User: The target is a thioredoxin-dependent peroxiredoxin from Alphaproteobacteria.

Target sequence: MTLLAAGDTAPHVTLPRDGGEIVNLGDFAGKNVVLYFYPRDDTSGCTKEAIDFTQNLAEFDALNAVVLGVSKDPVKKHDKFVAKHDLKIALLADTDSDVCERYGVWVEKKMYGKTHMGIERATFLIGPDGKIKQIWRKVRVPGHVDAVLEALRA

Starting minibinder: GPYYYNPRLMRRLRRFMRRLRRLRRRLSRRALRELAGSFLFEIFPEDFEFYDYLFRNRYYRRFFRRFGVRIVNADDDDYDEYP

Computed backbone of the complex, before any changes:
């Protein structure tokens, strides 16, 4: 299986968001989409990333961009996460689907000499034509949202 | 102060820490490291928020380092836990 690259058509996404509404990636044709994947709700890194995106939503909006977060947490956990931190981005639940797999971000991880499956923190910048413009893999949260904004302004 | 609290896991952690201190004179450094790492690996999937609380807490980071284990950030990429 070949990893996605810039220029590839973004794999389709049909997932429920916080609040339960179904989001289809195709509904954002004509806009930039920042589709980011994070390991799980309400850990410190994932919380900081979601807050950083929320705090910059006006700048994303000015650049004709929407921000969507994806994890395998269920909708009800996303509801709690959104309410707890006053998040303003849509969080998509890949609980019963294979979006993370299709994007190549459901990977084997190693901790304490043992293996487990988890989401690789990654961000896909998808252009108005539905093609991937840029990919950040193995993302570290500090400075990341600014890097995505910089890419959108380029 | 800390805004996250899991009293069951906190009691389990405190009991484990007391056990590590008692075993320090009876087990090799490698055995203690393996025991501490296995504990952290077991609690990781049980409560990710509790695990992250330990990661962010200087006291618990220092305690586990004394036993040869650095608490790793589960939000990051793969990490060798016995550096």
């Amino acid at each position: 299986m070949t990893l996605l690259a810039a220029g590839d058509t973004a794999p389709h996404v049909t997932l429920p968001r916080d609040g339960g509404e179904i989001v289809n990636l195709g509904d954002f044709a004509g806009k930039n989409v920042v589709l980011y994947f994070y390991p799980r709700d309400d850990t410190s890194g994932c919380t900081k990333e979601a807050i950083d995106f929320t705090q910059n939503l006006a700048e994303f909006d000015a650049l004709n961009a929407v921000v969507l977060g994806v994890s395998k947490d269920p909708v009800k956990k996303h509801d709690k996460f959104v309410a707890k931190h006053d998040l303003k981005i849509a969080l998509l639940a890949d609980t019963d689907s294979d979006v993370c797999e299709r994007y190549g971000v459901w990977v084997e991880k190693k901790m304490y000499g043992k293996t487990h499956m988890g989401i690789e923190r990654a961000t896909f910048l998808i252009g108005p034509d539905g093609k991937i413009k840029q990919i950040w893999r193995k993302v570290r949260v500090p400075g990341h949202v600014d890097a995505v904004l910089e890419a959108l302004r380029a | 102060g800390p805004y996250y609290y899991n009293p069951r896991l906190m009691r389990r952690l405190r009991r484990f820490m007391r056990r590590l201190r008692r075993l320090r004179r009876r087990l090799s450094r490698r055995a203690l490291r393996e025991l501490a790492g296995s504990f952290l690996f077991e609690i990781f999937p049980e409560d990710f928020e509790f695990y992250d609380y330990l990661f962010r807490n200087r006291y618990y980071r220092r305690f586990f380092r004394r036993f040869g284990v650095r608490i790793v950030n589960a939000d990051d990429d793969d990490y060798d836990e016995y550096p």

Expert: All structures and outcomes here come from computational predictions assessed at the interface, rather than from measurements.

User: The first trial changes the binder's glycine 37 to methionine, in helix 2, where it grazes the target's Tyr112. What happens?

Expert: Predicted binding is weaker. Met37 rests against Tyr112, but the binder's Phe41 and Tyr82 lose that ring, suggesting that the added bulk displaces useful contacts.

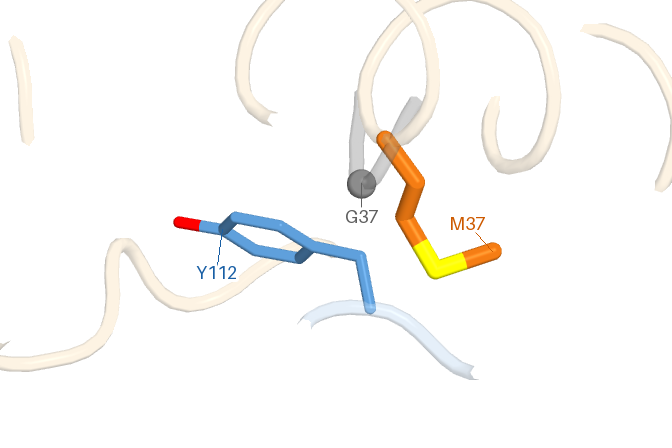
Glycine 37 to methionine beside Tyr112, with the old side chain gray, the new one orange and target residues blue. Throughout, dashed lines are the polar contacts of just the one model drawn; the text counts only contacts that most of the models share.

User: What about phenylalanine 44 to arginine? This helix 2 ring lies against the target's Arg40 and Met111.

Expert: It ranks far worse, and the complex cannot be modelled with confidence. Plausibly, a positive charge beside Arg40 is a poor replacement for a nonpolar ring.

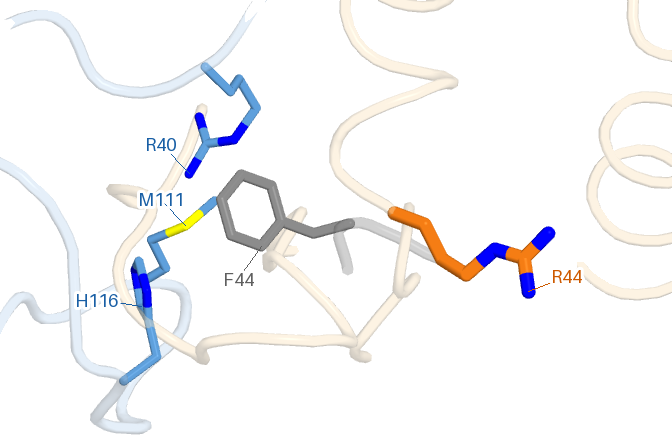
Phenylalanine 44 to arginine, overlaid on the earlier pose, with the target's Arg40, Met111 and His116.

User: And proline 45 to methionine, also in helix 2? The proline makes no consistent target contact.

Expert: This is expected to be a stronger binder and becomes the current lead. Met45 reaches the target's His116, and the binder's Arg70 gains a backbone hydrogen bond to Tyr112. The longer, flexible side chain probably covers surface that proline leaves bare.

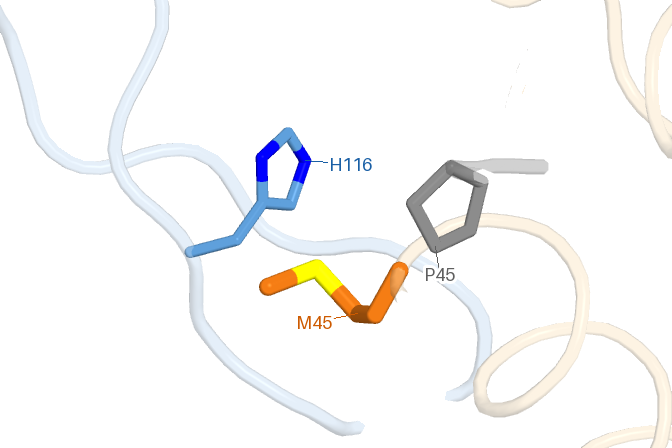
Proline 45 to methionine near the target's His116.

User: Next is valine 72 to arginine. This loop residue touches the target's Met111 and Tyr112, and its backbone hydrogen-bonds to Tyr112.

Expert: It ranks about level, so the current lead stays. Arg72 keeps all those contacts, its hydrocarbon stem perhaps standing in for valine.

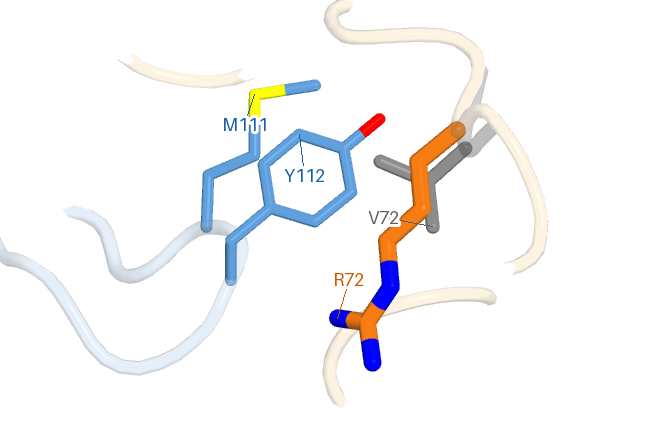
Valine 72 to arginine beside the target's Met111 and Tyr112.

User: How about aspartate 76 to glutamate with tyrosine 82 to tryptophan? In the binder's tail, Asp76 brushes the target's Arg140 and Tyr82 leans on Tyr112.

Expert: Predicted binding is essentially unchanged, and neither is kept. Both substitutions preserve the original chemistry and much the same contacts.

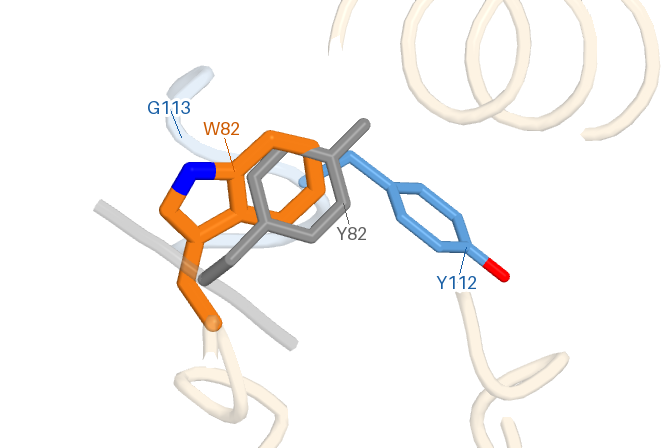
Tyrosine 82 to tryptophan with the target's Tyr112 and Gly113.

User: What does valine 72 to alanine do to that valine's contacts with Met111 and Tyr112?

Expert: The score is comparable, leaving the current lead in place. Ala72 loses the side-chain packing but keeps the backbone hydrogen bond. Since arginine is also tolerated, the backbone may matter more here.

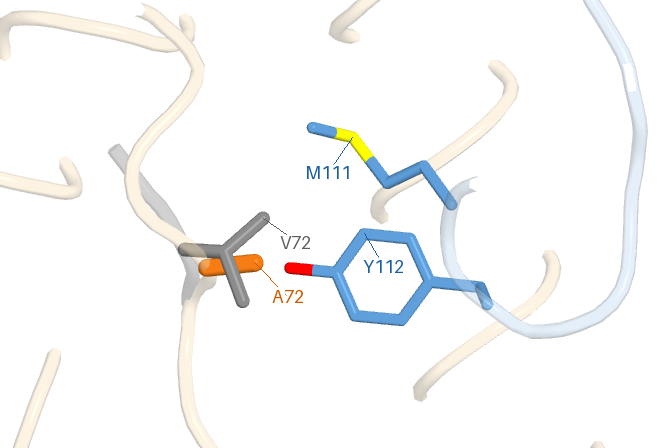
Valine 72 to alanine near the target's Met111 and Tyr112.

User: Now tyrosine 51 to glutamate, in helix 3. The tyrosine sits against the target's Met111 and Tyr112 and hydrogen-bonds to the latter.

Expert: The variant is inferior by the score. Glu51 still hydrogen-bonds to Tyr112, but the packing is gone, as are the contacts from the binder's Arg70 and Tyr82 to Tyr112. This largely nonpolar patch appears to need the ring.

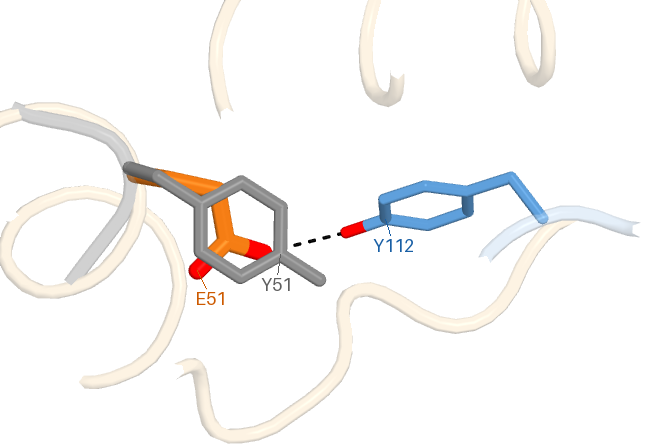
Tyrosine 51 to glutamate by the target's Tyr112, with the old binder overlaid on the new pose.

User: What of phenylalanine 44 to leucine with aspartate 80 to leucine? Phe44 now touches the target's Arg40, Met111 and His116, while Asp80 in the tail skims Lys110, Tyr112 and Gly113.

Expert: The pair ranks worse. Leu44 retains only Met111, and Leu80 has no lasting contact. Leucine may be too small to span the ring's three partners, though the two substitutions cannot be separated here.

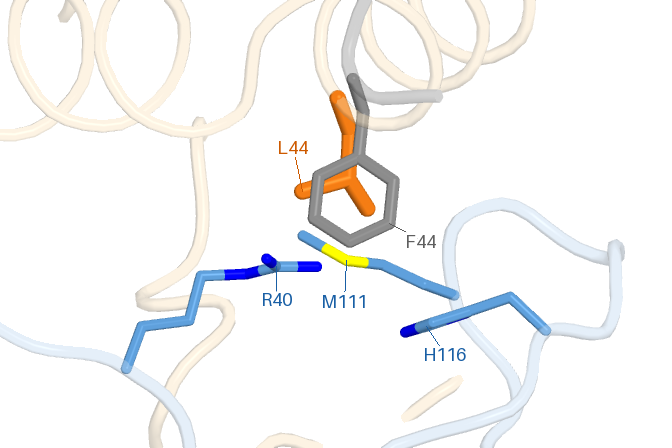
Phenylalanine 44 to leucine with the target's Arg40, Met111 and His116.

User: And leucine 40 to valine with valine 72 to leucine? Leu40, in helix 2, meets the target's Tyr112, and Val72 meets both Met111 and Tyr112.

Expert: A weaker binder is expected. Both new residues keep their partners, but the binder's Tyr51 no longer packs against Tyr112. Reshaping the cluster around that ring may spoil the fit, with neither substitution singled out.

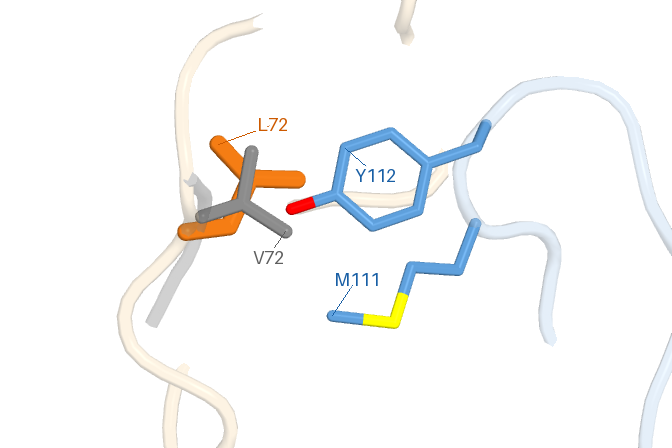
Valine 72 to leucine beside the target's Met111 and Tyr112.

User: This trial combines asparagine 73 to phenylalanine and aspartate 75 to glutamate, both in the tail. Asn73 grazes the target's Ser44. Asp75 hydrogen-bonds to Thr43 and the Gly45 backbone and forms a salt bridge with Arg121.

Expert: Predicted binding is weaker. Phe73 settles against Ser44, and Glu75 bonds to the Gly45 and Cys46 backbone but loses Thr43 and Arg121. The binder's Asp77 also lets go of the target's Lys109 and Arg121, so the pair seems to disrupt a polar network.

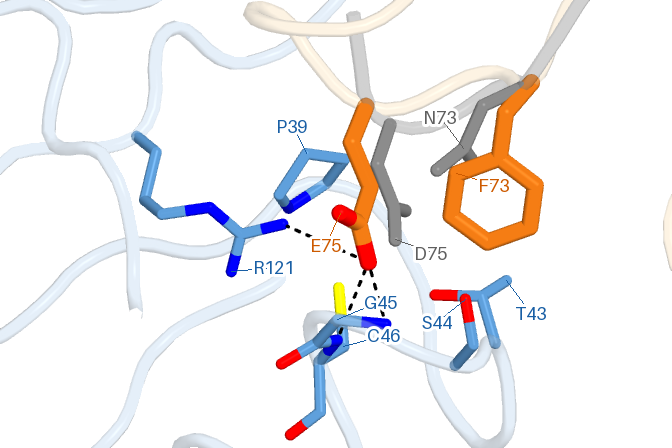
Asparagine 73 to phenylalanine and aspartate 75 to glutamate, with the target's Pro39, Thr43, Ser44, Gly45, Cys46 and Arg121.

User: What about arginine 70 to alanine? This loop residue's backbone hydrogen-bonds to the target's Tyr112.

Expert: The ranking hardly moves, and the current lead stands. Alanine makes the same backbone bond, so the side chain looks dispensable.

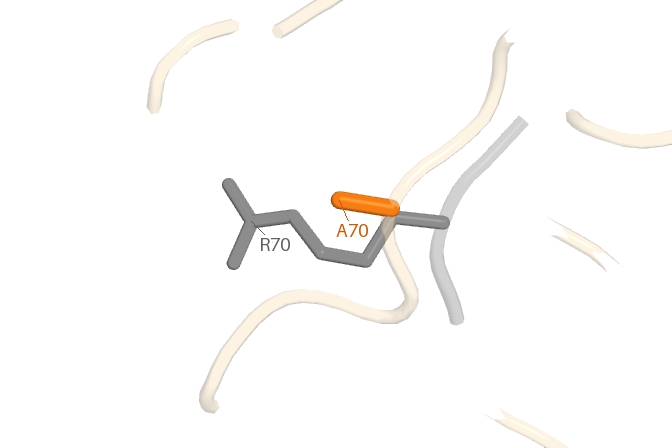
Arginine 70 to alanine, with no target residue close enough to draw.

User: And phenylalanine 55 to threonine? This helix 3 ring only just reaches the target's Ser44.

Expert: It scores about the same and is not adopted. Thr55 makes no steady contact, and a few contacts elsewhere fade without evident cost. The position seems peripheral.

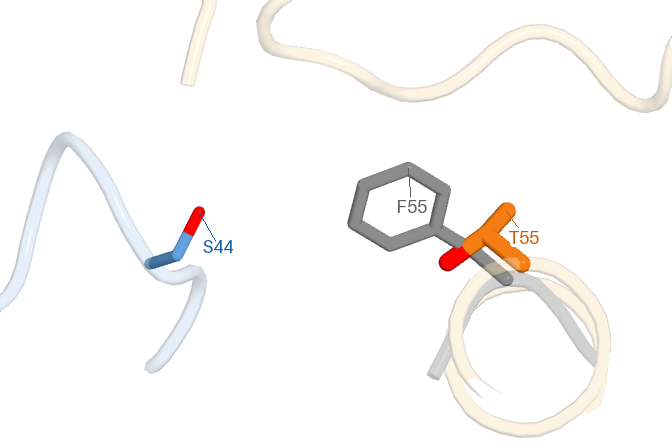
Phenylalanine 55 to threonine near the target's Ser44.

User: How does aspartate 80 to asparagine fare, given the aspartate's glancing contact with the target's Lys110, Tyr112 and Gly113?

Expert: It ties with the current lead, which stays. Asn80 has no regular partner, suggesting that the charge here contributes little.

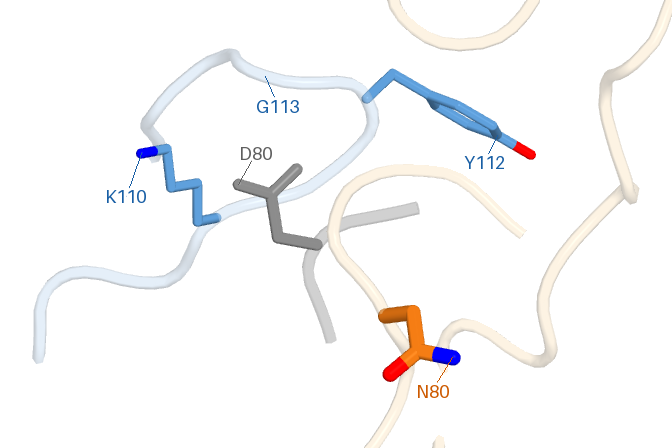
Aspartate 80 to asparagine with the target's Lys110, Tyr112 and Gly113.

User: Next is phenylalanine 48 to proline, in helix 3. The ring lies against the target's Arg40 and Thr43.

Expert: This ranks better and is now the current lead. Pro48 touches only Arg40, while the binder's Asp75 gains a salt bridge with that arginine. The smaller residue may let Arg40 turn toward Asp75, and proline is often comfortable at the start of a helix.

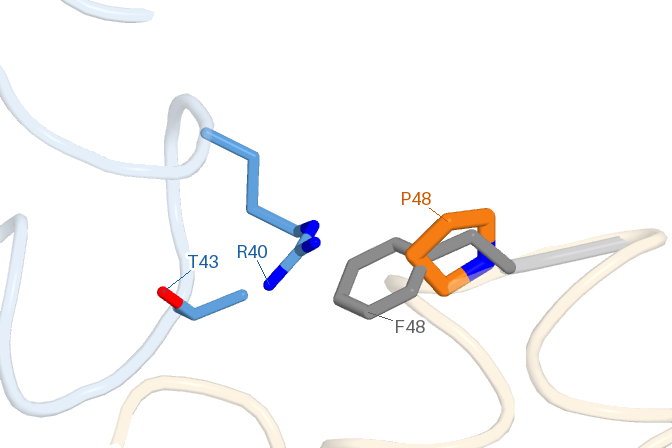
Phenylalanine 48 to proline beside the target's Arg40 and Thr43.

User: What about serine 38 to glutamate with glutamate 49 to arginine? Ser38, in helix 2, brushes the target's Lys114. Glu49, in helix 3, forms a salt bridge with the target's Lys77 but sits near the like-charged Asp42.

Expert: The pair is superior by the score, and both enter the current lead. Glu38 forms a salt bridge with Lys114, and Arg49 forms one with Asp42, although it lies near the target's positive Lys84. Better charge matching is the likely reason, but each substitution's share is unknown.

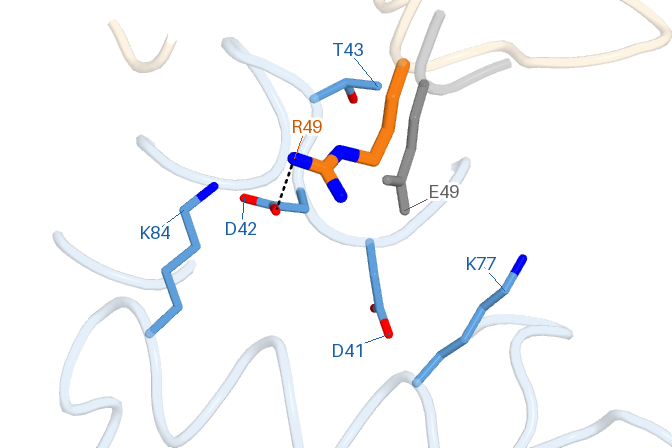
Glutamate 49 to arginine with the target's Asp41, Asp42, Thr43, Lys77 and Lys84.

User: And phenylalanine 41 to tyrosine? This helix 2 ring nestles among the target's Met111, Tyr112, Lys114 and His116.

Expert: Predicted binding is similar, so Phe41 stays. Tyr41 keeps most of the packing and hydrogen-bonds to His116 and the Thr115 backbone. Those bonds may merely repay the cost of taking a hydroxyl out of water.

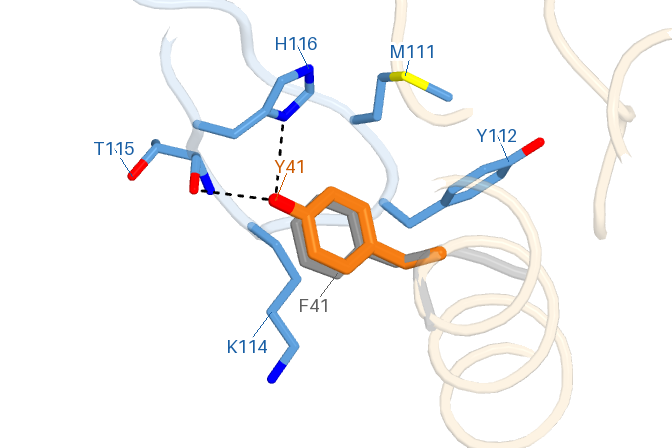
Phenylalanine 41 to tyrosine among the target's Met111, Tyr112, Lys114, Thr115 and His116.

User: What does aspartate 75 to glutamate do alone? Asp75 now has a salt bridge with the target's Arg40 and hydrogen bonds with Thr43, Gly45 and Arg121.

Expert: It is expected to be a weaker binder. Glu75 bonds to Thr43 and the backbone from Ser44 to Cys46, and forms a salt bridge with Arg121. However, both it and the binder's Ala74 lose Arg40. As glutamate also features in the earlier lower-ranked pair, the shorter acid probably fits this pocket better.

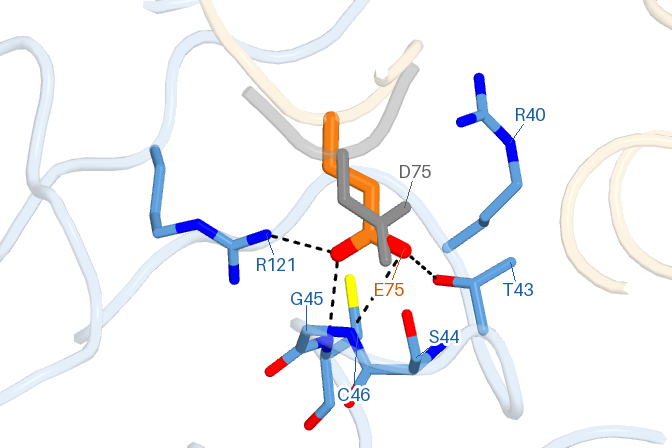
Aspartate 75 to glutamate with the target's Arg40, Thr43, Ser44, Gly45, Cys46 and Arg121.

User: Which design is best overall?

Expert: The one carrying serine 38 to glutamate, proline 45 to methionine, phenylalanine 48 to proline and glutamate 49 to arginine. It ranks far better than the start, and its interface is predicted with confidence.

Final sequence: GPYYYNPRLMRRLRRFMRRLRRLRRRLSRRALRELAGEFLFEIFMEDPRFYDYLFRNRYYRRFFRRFGVRIVNADDDDYDEYP

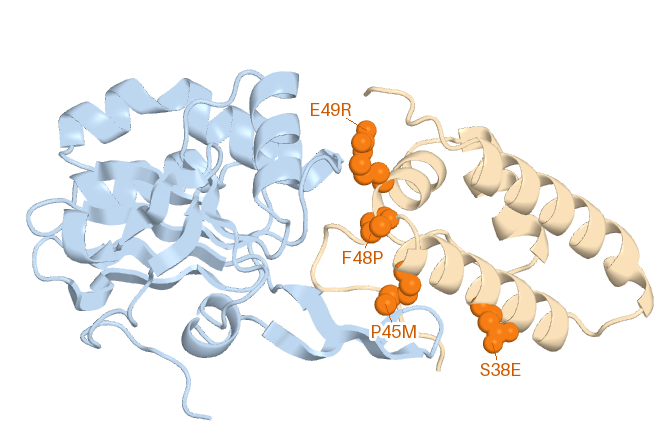
The final complex, with the target pale blue, the binder pale orange and the changed side chains as orange spheres.

User: So what does this target want from a binder?

Expert: The predictions favor nonpolar cover over the target's Met111, Tyr112 and His116. The binder supplies it with aromatic rings at 41, 44 and 51, supported by Leu40 and Met45. Positions 70 and 72 bond to Tyr112 through their backbone and tolerate alanine.

Around the target's Arg40, Thr43, Gly45 and Arg121, the predictions favor a short acid at binder position 75, with a compact proline at 48. They also favor, as a pair, an acid at 38 facing the target's Lys114 and arginine at 49 facing Asp42.

They disfavor replacing the ring at 44 with arginine or the one at 51 with glutamate, crowding Tyr112 with methionine at 37, and lengthening Asp75. Extra hydrogen bonds alone do not guarantee stronger predicted binding.